The target is a TipAS antibiotic-recognition domain-containing protein from Gemmatimonadota.

Target sequence: MSRQRTRGPAAPATPSAFDQARDELFQHVISCGVIGSEPEHQQEWFDETMKYFAERYHELGSRQLAELRVLGERFAAPTKRPEPATA

Starting nanobody, numbered sequentially along its chain: QVQLQESGGGLVQAGGSLRLSCVASGRVSSNLPSVWFRQAPGKERKFVAAILPSIINYAESVKGRFTISRDNAKNTVHLQMNSLKPEDTAVYYCHSFDISRAEEYWGKGTQVTVSS

In silico complex, binder last:
Amino acid sequence: MSRQRTRGPAAPATPSAFDQARDELFQHVISCGVIGSEPEHQQEWFDETMKYFAERYHELGSRQLAELRVLGERFAAPTKRPEPATA
Amino acid sequence: QVQLQESGGGLVQAGGSLRLSCVASGRVSSNLPSVWFRQAPGKERKFVAAILPSIINYAESVKGRFTISRDNAKNTVHLQMNSLKPEDTAVYYCHSFDISRAEEYWGKGTQVTVSS
Repeated sequence: MSRQRTRGPAAPATPSAFDQARDELFQHVISCGVIGSEPEHQQEWFDETMKYFAERYHELGSRQLAELRVLGERFAAPTKRPEPATA
Repeated sequence: QVQLQESGGGLVQAGGSLRLSCVASGRVSSNLPSVWFRQAPGKERKFVAAILPSIINYAESVKGRFTISRDNAKNTVHLQMNSLKPEDTAVYYCHSFDISRAEEYWGKGTQVTVSS
């Protein structure tokens, strides 16, 4: 009788803490309805949300958290289609 | 380079349905965060629906009528639009964000016109 109680096969390579935080942040941006909201609301939302992410992802340094915020803000308020910058 | 191309727009009577597709071509990562926006004449671009691997969200004005979905094998995002209203008239744009490359992609838009 085989006692096969493995926790399953080895999982695929795990994303870095930055990658996990980025994916989670984008999920929050979508679920909290931030995309396309008023700029002041977005700023307040990101101010509070980045505090939460700093605590949750304590391995991230301040530069990584700042980069993460920039990515989230771009996603939440994408610029118009770049007509003059299409070149 | 990644290009997005929308299709499926057109003229439809109120109460009708349309299905939009957004096909990504080029060197694109799978499961990119993808968003549909729409812009009515003279108005700002508005959020319609977004899809990530584990989450979907809709603007309140389309909830229950529109469904976003993804076909990763074809790098295509769909927007099924049911019970269309004249206020849904707009150009619909598809947007994807490649987070690992810090690049945004936009389609050229597809016109949806809903007549009463």

None of these binders has been made or tested, so all structures and outcomes are predictions.

## Trial 1: Ile99Val/Glu103Trp

In the binder's CDR3 loop, Ile99 rests against target Arg22 and Phe26, while Glu103 grazes target Arg74. What does Ile99Val/Glu103Trp do?

Prediction: The rank is about level, so the starting design remains the running best. Val99 keeps both partners and adds a backbone hydrogen bond to Arg22, Trp103 finds no steady partner, and binder His95 loses target Pro78. Valine seems an adequate substitute for isoleucine here.

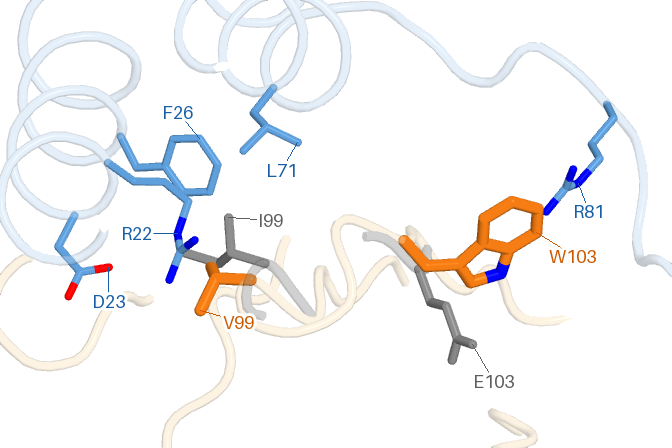
Ile99Val/Glu103Trp, with old side chains gray, new ones orange and target residues, including Arg22 and Phe26, blue. Dashes in these pictures mark polar contacts in a single prediction; the text follows the consensus of the predictions, so the two can differ.

## Trial 2: Ala50Leu/Asn57Glu

In CDR2, Ala50 and Asn57 both touch target Ile30, and Asn57 hydrogen-bonds to its backbone. How does Ala50Leu/Asn57Glu fare?

Prediction: It ranks lower, with no reliable placement on the target. Leucine may crowd Ile30, and glutamate cannot donate a hydrogen bond as asparagine can.

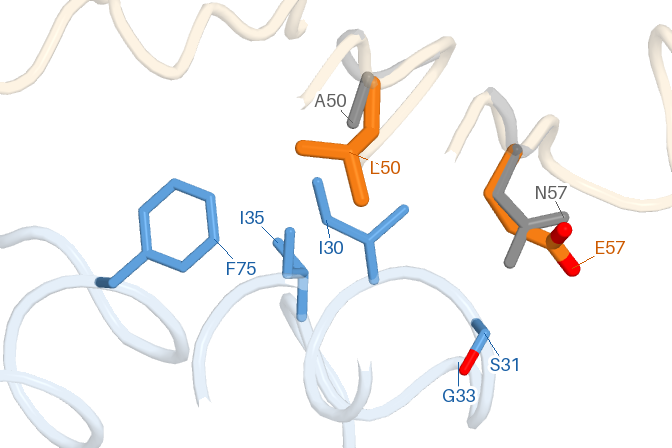
Ala50Leu/Asn57Glu overlaid on the earlier pose, near target Ile30 and Ser31.

## Trial 3: Pro33Arg/Ile99Ala

Pro33 in CDR1 lies against target Phe26 and Phe75, and binder Ile99 against target Arg22 and Phe26. What follows from Pro33Arg/Ile99Ala?

Prediction: The pair ranks lower and leaves the pose uncertain. A long, charged arginine probably suits this aromatic patch poorly, and alanine offers less nonpolar surface.

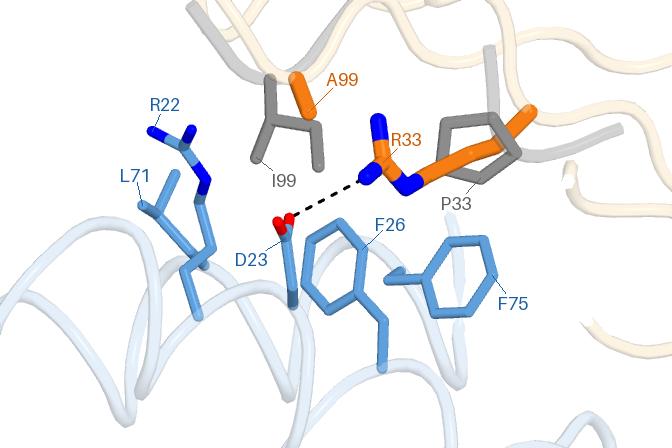
Pro33Arg/Ile99Ala beside target Arg22, Phe26 and Phe75.

## Trial 4: Val35Asp/Phe97Ile

Val35 in CDR1 touches target Phe75, while Phe97 in CDR3 nestles among target Phe26, Leu71, Arg74 and Phe75. Where does Val35Asp/Phe97Ile rank?

Prediction: Lower, without a dependable pose. Burying aspartate's charge could be costly, as could losing the broad phenyl ring.

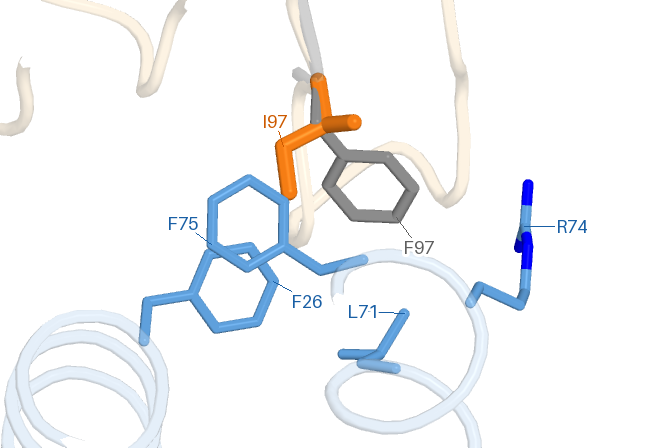
Phe97Ile overlaid on the earlier pose, among target Phe26, Leu71, Arg74 and Phe75.

## Trial 5: Pro33Arg/Glu104Leu

Binder Pro33 meets target Phe26 and Phe75, and Glu104 in CDR3 forms a salt bridge with target Arg74. What does Pro33Arg/Glu104Leu bring?

Prediction: This variant ranks lower, its position unresolved. Suspicion again falls on Arg33, but leucine also cannot form the salt bridge, so either may be responsible.

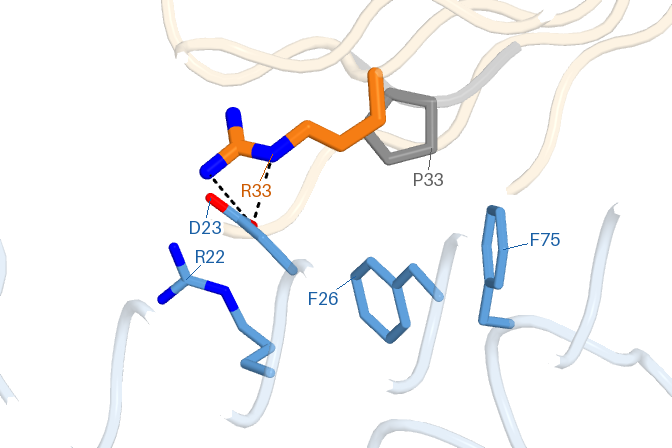
Pro33Arg near target Phe26 and Phe75.

## Trial 6: Ile55Asn/Ile99Gly

Ile55 in CDR2 leans on target Gln27, and binder Ile99 on target Arg22 and Phe26. How does Ile55Asn/Ile99Gly compare?

Prediction: It ranks lower, and no trustworthy complex emerges. Both mutations remove nonpolar surface, and glycine may also loosen CDR3.

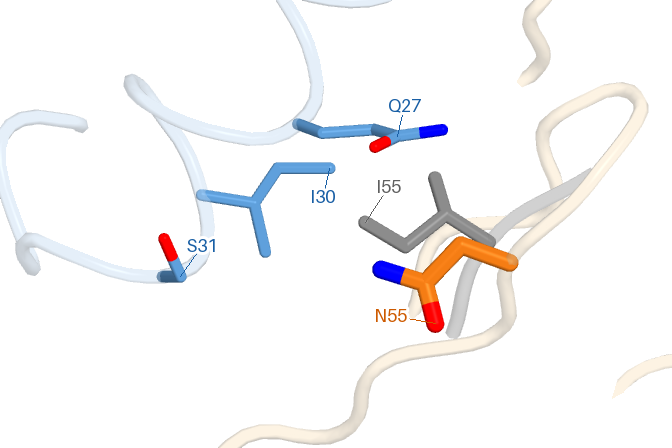
Ile55Asn beside target Gln27, Ile30 and Ser31.

## Trial 7: His95Leu/Phe97Ile

His95 in CDR3 touches target Pro78, and binder Phe97 contacts target Phe26, Leu71, Arg74 and Phe75. What happens with His95Leu/Phe97Ile?

Prediction: The design ranks lower and cannot be placed with confidence. Branched side chains may fit here less well than flat rings, though neither mutation is tried alone.

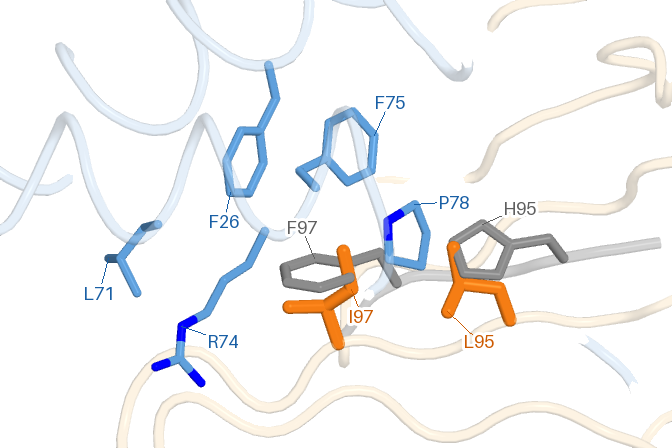
His95Leu/Phe97Ile with target Phe26, Phe75 and Pro78.

## Trial 8: Pro33Trp

Binder Pro33 sits against the rings of target Phe26 and Phe75. What does Pro33Trp do by itself?

Prediction: Tryptophan ranks lower, with an unsettled pose. Together with the arginine variants, this suggests that the site has little room, or that the loop needs proline's rigidity.

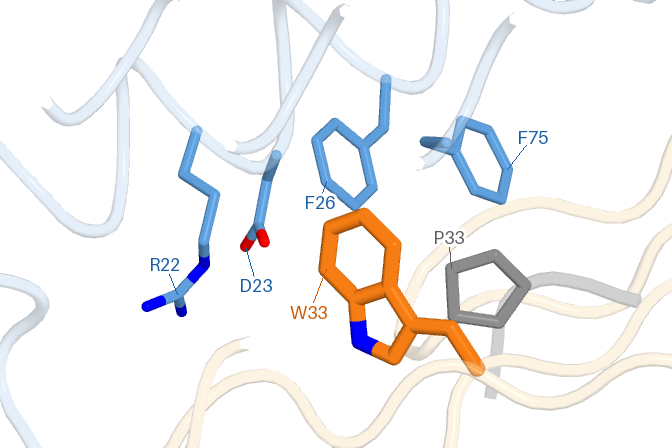
Pro33Trp beside target Phe26 and Phe75.

## Trial 9: Ile55Trp/His95Tyr

Binder Ile55 touches target Gln27, and binder His95 touches target Pro78. How does Ile55Trp/His95Tyr fare?

Prediction: It ranks far higher and becomes the running best. Trp55 covers target Gln27 and Ile30, while Tyr95 meets target Ile35 and Phe75 and hydrogen-bonds to the Phe75 backbone. Binder Phe47 shifts from target Ile35 to Ile30, binder Val35 loses Phe75, and binder Ser54 loses its hydrogen bond to Gln27. The larger rings plausibly fill the interface better, though their contributions cannot be separated.

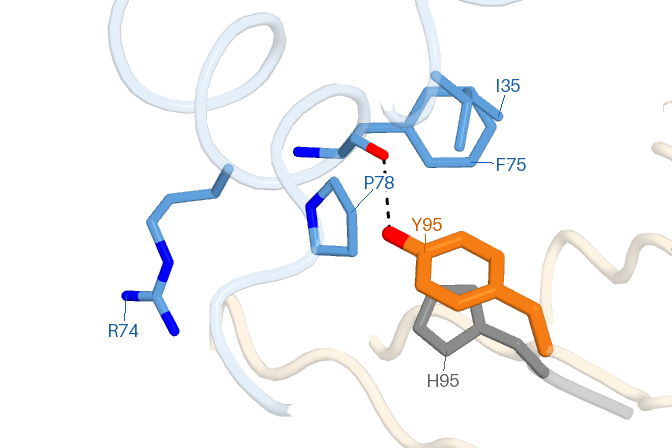
His95Tyr among target Ile35, Phe75 and Pro78.

## Trial 10: Tyr95Asn/Phe97Asp

Binder Tyr95 now engages target Ile35 and Phe75, and binder Phe97 rests on target Phe26, Arg74 and Phe75. What comes of Tyr95Asn/Phe97Asp?

Prediction: The variant ranks far lower and lacks a reliable pose. Short polar side chains probably cannot replace two rings on this largely hydrophobic surface.

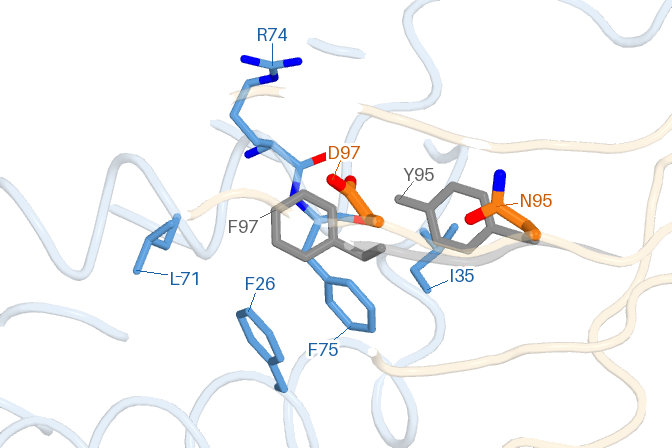
Tyr95Asn/Phe97Asp overlaid on the earlier pose, near target Phe26, Ile35 and Phe75.

## Trial 11: Leu52Phe/Tyr95His

Leu52 in CDR2 contacts target Phe26 and Ile30. Binder Tyr95 touches target Ile35 and Phe75, hydrogen-bonding to the latter's backbone. Where does Leu52Phe/Tyr95His rank?

Prediction: Far lower, with its placement in doubt. Restoring histidine may undo part of the gain in trial 9, although Phe52 could contribute.

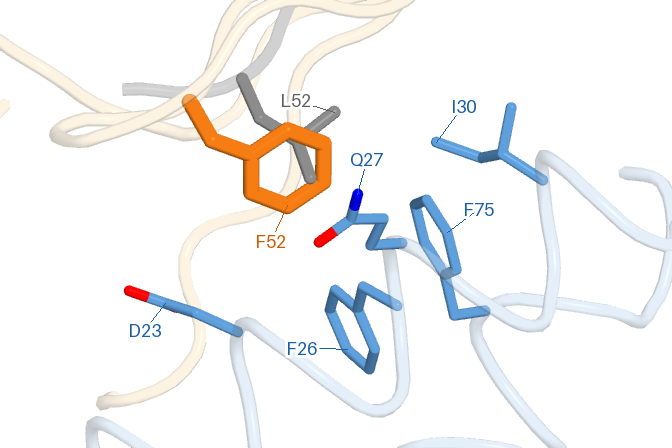
Leu52Phe near target Phe26, Gln27 and Ile30.

## Trial 12: Ala50Lys/Glu103Asn

Binder Ala50 lies against target Ile30, while binder Glu103 only brushes target Arg74. What does Ala50Lys/Glu103Asn do?

Prediction: It ranks far lower and yields no convincing complex. Lysine, like leucine earlier, may be too large beside Ile30, though both come with a second mutation.

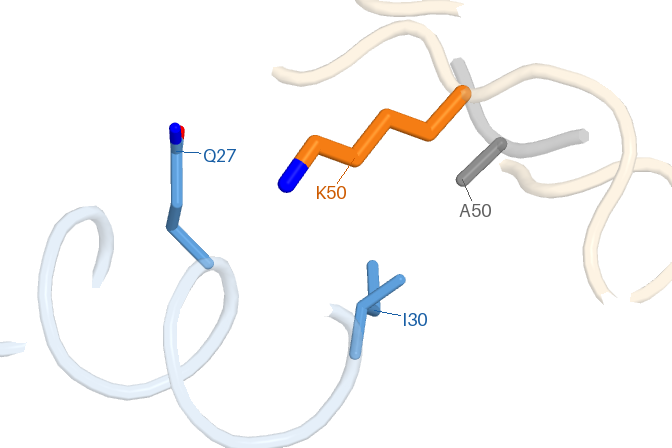
Ala50Lys beside target Gln27 and Ile30.

## Trial 13: Pro53Arg

Pro53 in CDR2 makes no lasting contact with the target. How does Pro53Arg compare?

Prediction: This single mutation ranks far higher and joins the running best. Arg53 has no steady partner either. Binder Val35 gains target Ile35 and Phe75, and binder Phe37 gains target Pro78. Meanwhile, binder Phe47 and Trp55 leave target Ile30, and binder Tyr95 loses its hydrogen bond. The contacts do not clearly explain the gain; removing proline may let the loop settle differently.

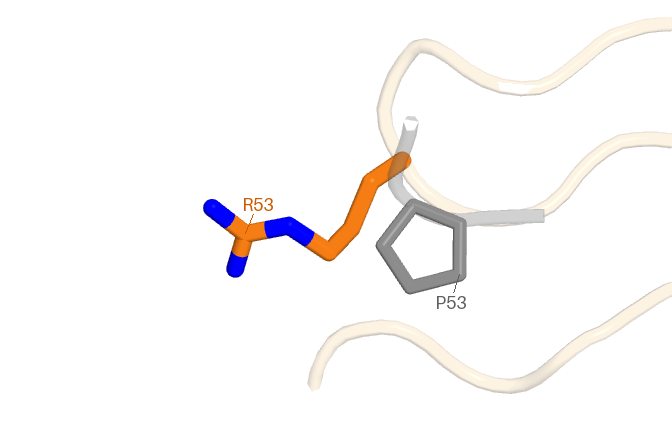
Pro53Arg, with the old binder overlaid on the new pose and no target residue close enough to draw.

## Trial 14: Trp55Asn/Ile99Asp

Binder Trp55 now covers target Gln27 and Ser31, and binder Ile99 still meets target Arg22 and Phe26. What follows from Trp55Asn/Ile99Asp?

Prediction: The pair ranks far lower. Asn55 keeps only Gln27. Asp99 retains both partners and forms a salt bridge with Arg22, but sits near the negative target Asp23. Among other shifts, binder Arg53 approaches the similarly positive Arg22. Repulsion and lost packing probably outweigh the new bridge.

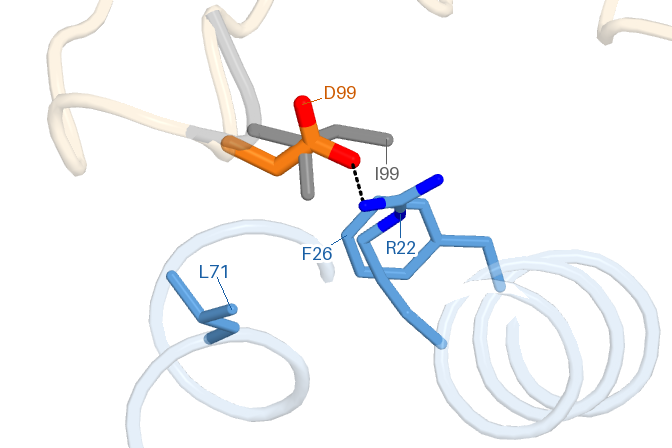
Ile99Asp near target Arg22 and Phe26, with the old binder overlaid on the new pose.

## Trial 15: Leu52Phe/Phe97Gln

Binder Leu52 touches target Phe26, Gln27 and Ile30, while binder Phe97 spans target Phe26, Leu71, Arg74 and Phe75. What happens with Leu52Phe/Phe97Gln?

Prediction: It ranks lower. Phe52 adds a contact with target Asp23, but Gln97 keeps only Phe26, and binder Glu104 loses its salt bridge to Arg74. The missing ring at position 97 is the likelier cause.

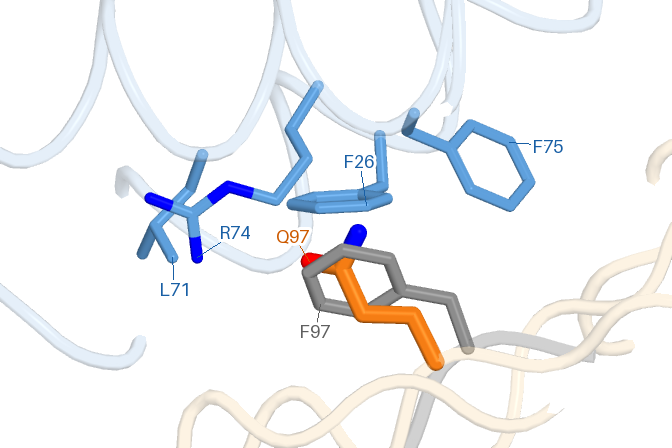
Phe97Gln with target Phe26, Leu71, Arg74 and Phe75.

## Trial 16: Leu52Tyr/Trp55Val

Binder Leu52 rests on target Phe26, Gln27 and Ile30, and binder Trp55 on target Gln27 and Ser31. How does Leu52Tyr/Trp55Val fare?

Prediction: The design ranks higher, and both mutations are kept. Tyr52 touches target Asp23, Phe26 and Gln27 and hydrogen-bonds to Asp23, which binder Arg53 now also reaches. Val55 contacts Gln27, Ile30 and Ser31. Tyrosine's hydroxyl may suit the acidic Asp23 while valine takes over Ile30, but neither effect is isolated.

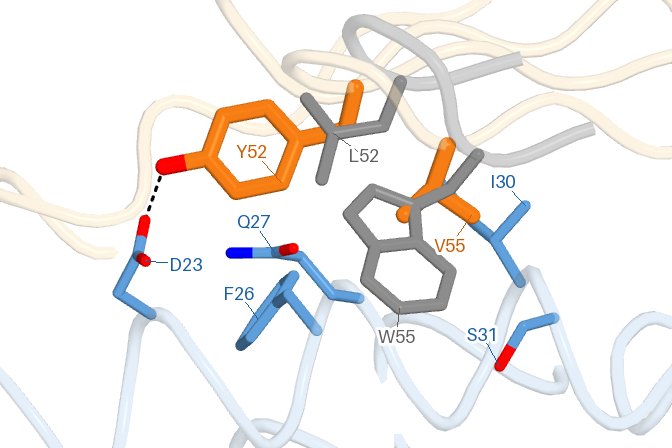
Leu52Tyr/Trp55Val beside target Asp23, Phe26, Gln27, Ile30 and Ser31.

## What the predictions favor

The best design overall carries Leu52Tyr/Pro53Arg/Ile55Val/His95Tyr. It ranks far higher than the start, with a confidently predicted interface.

Final sequence: QVQLQESGGGLVQAGGSLRLSCVASGRVSSNLPSVWFRQAPGKERKFVAAIYRSVINYAESVKGRFTISRDNAKNTVHLQMNSLKPEDTAVYYCYSFDISRAEEYWGKGTQVTVSS

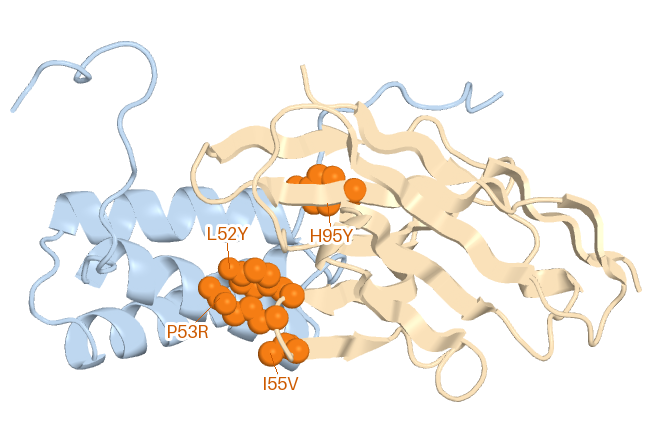
The final complex, with the target pale blue, the binder pale orange and side chains that differ from the start as orange spheres.

The predictions favor covering the target's helical patch of Phe26, Ile30, Leu71 and Phe75 with binder rings at Tyr95 and Phe97, compact residues at Pro33, Val35 and Ala50, and nonpolar side chains at 55 and 99. Polar partners line the rim. In the final model, binder Tyr52 hydrogen-bonds to target Asp23, binder Arg53 and Glu104 form salt bridges with target Asp23 and Arg74 respectively, and binder Asn57 hydrogen-bonds to the target backbone.

The predictions argue against bulk at binder positions 33 and 50, proline at 53, asparagine at 55, losing the rings at 95 and 97, and charges set against hydrophobic surface or near like charges. Only the cautions at 33 and 53 rest on single mutations; the others are inferred from pairs.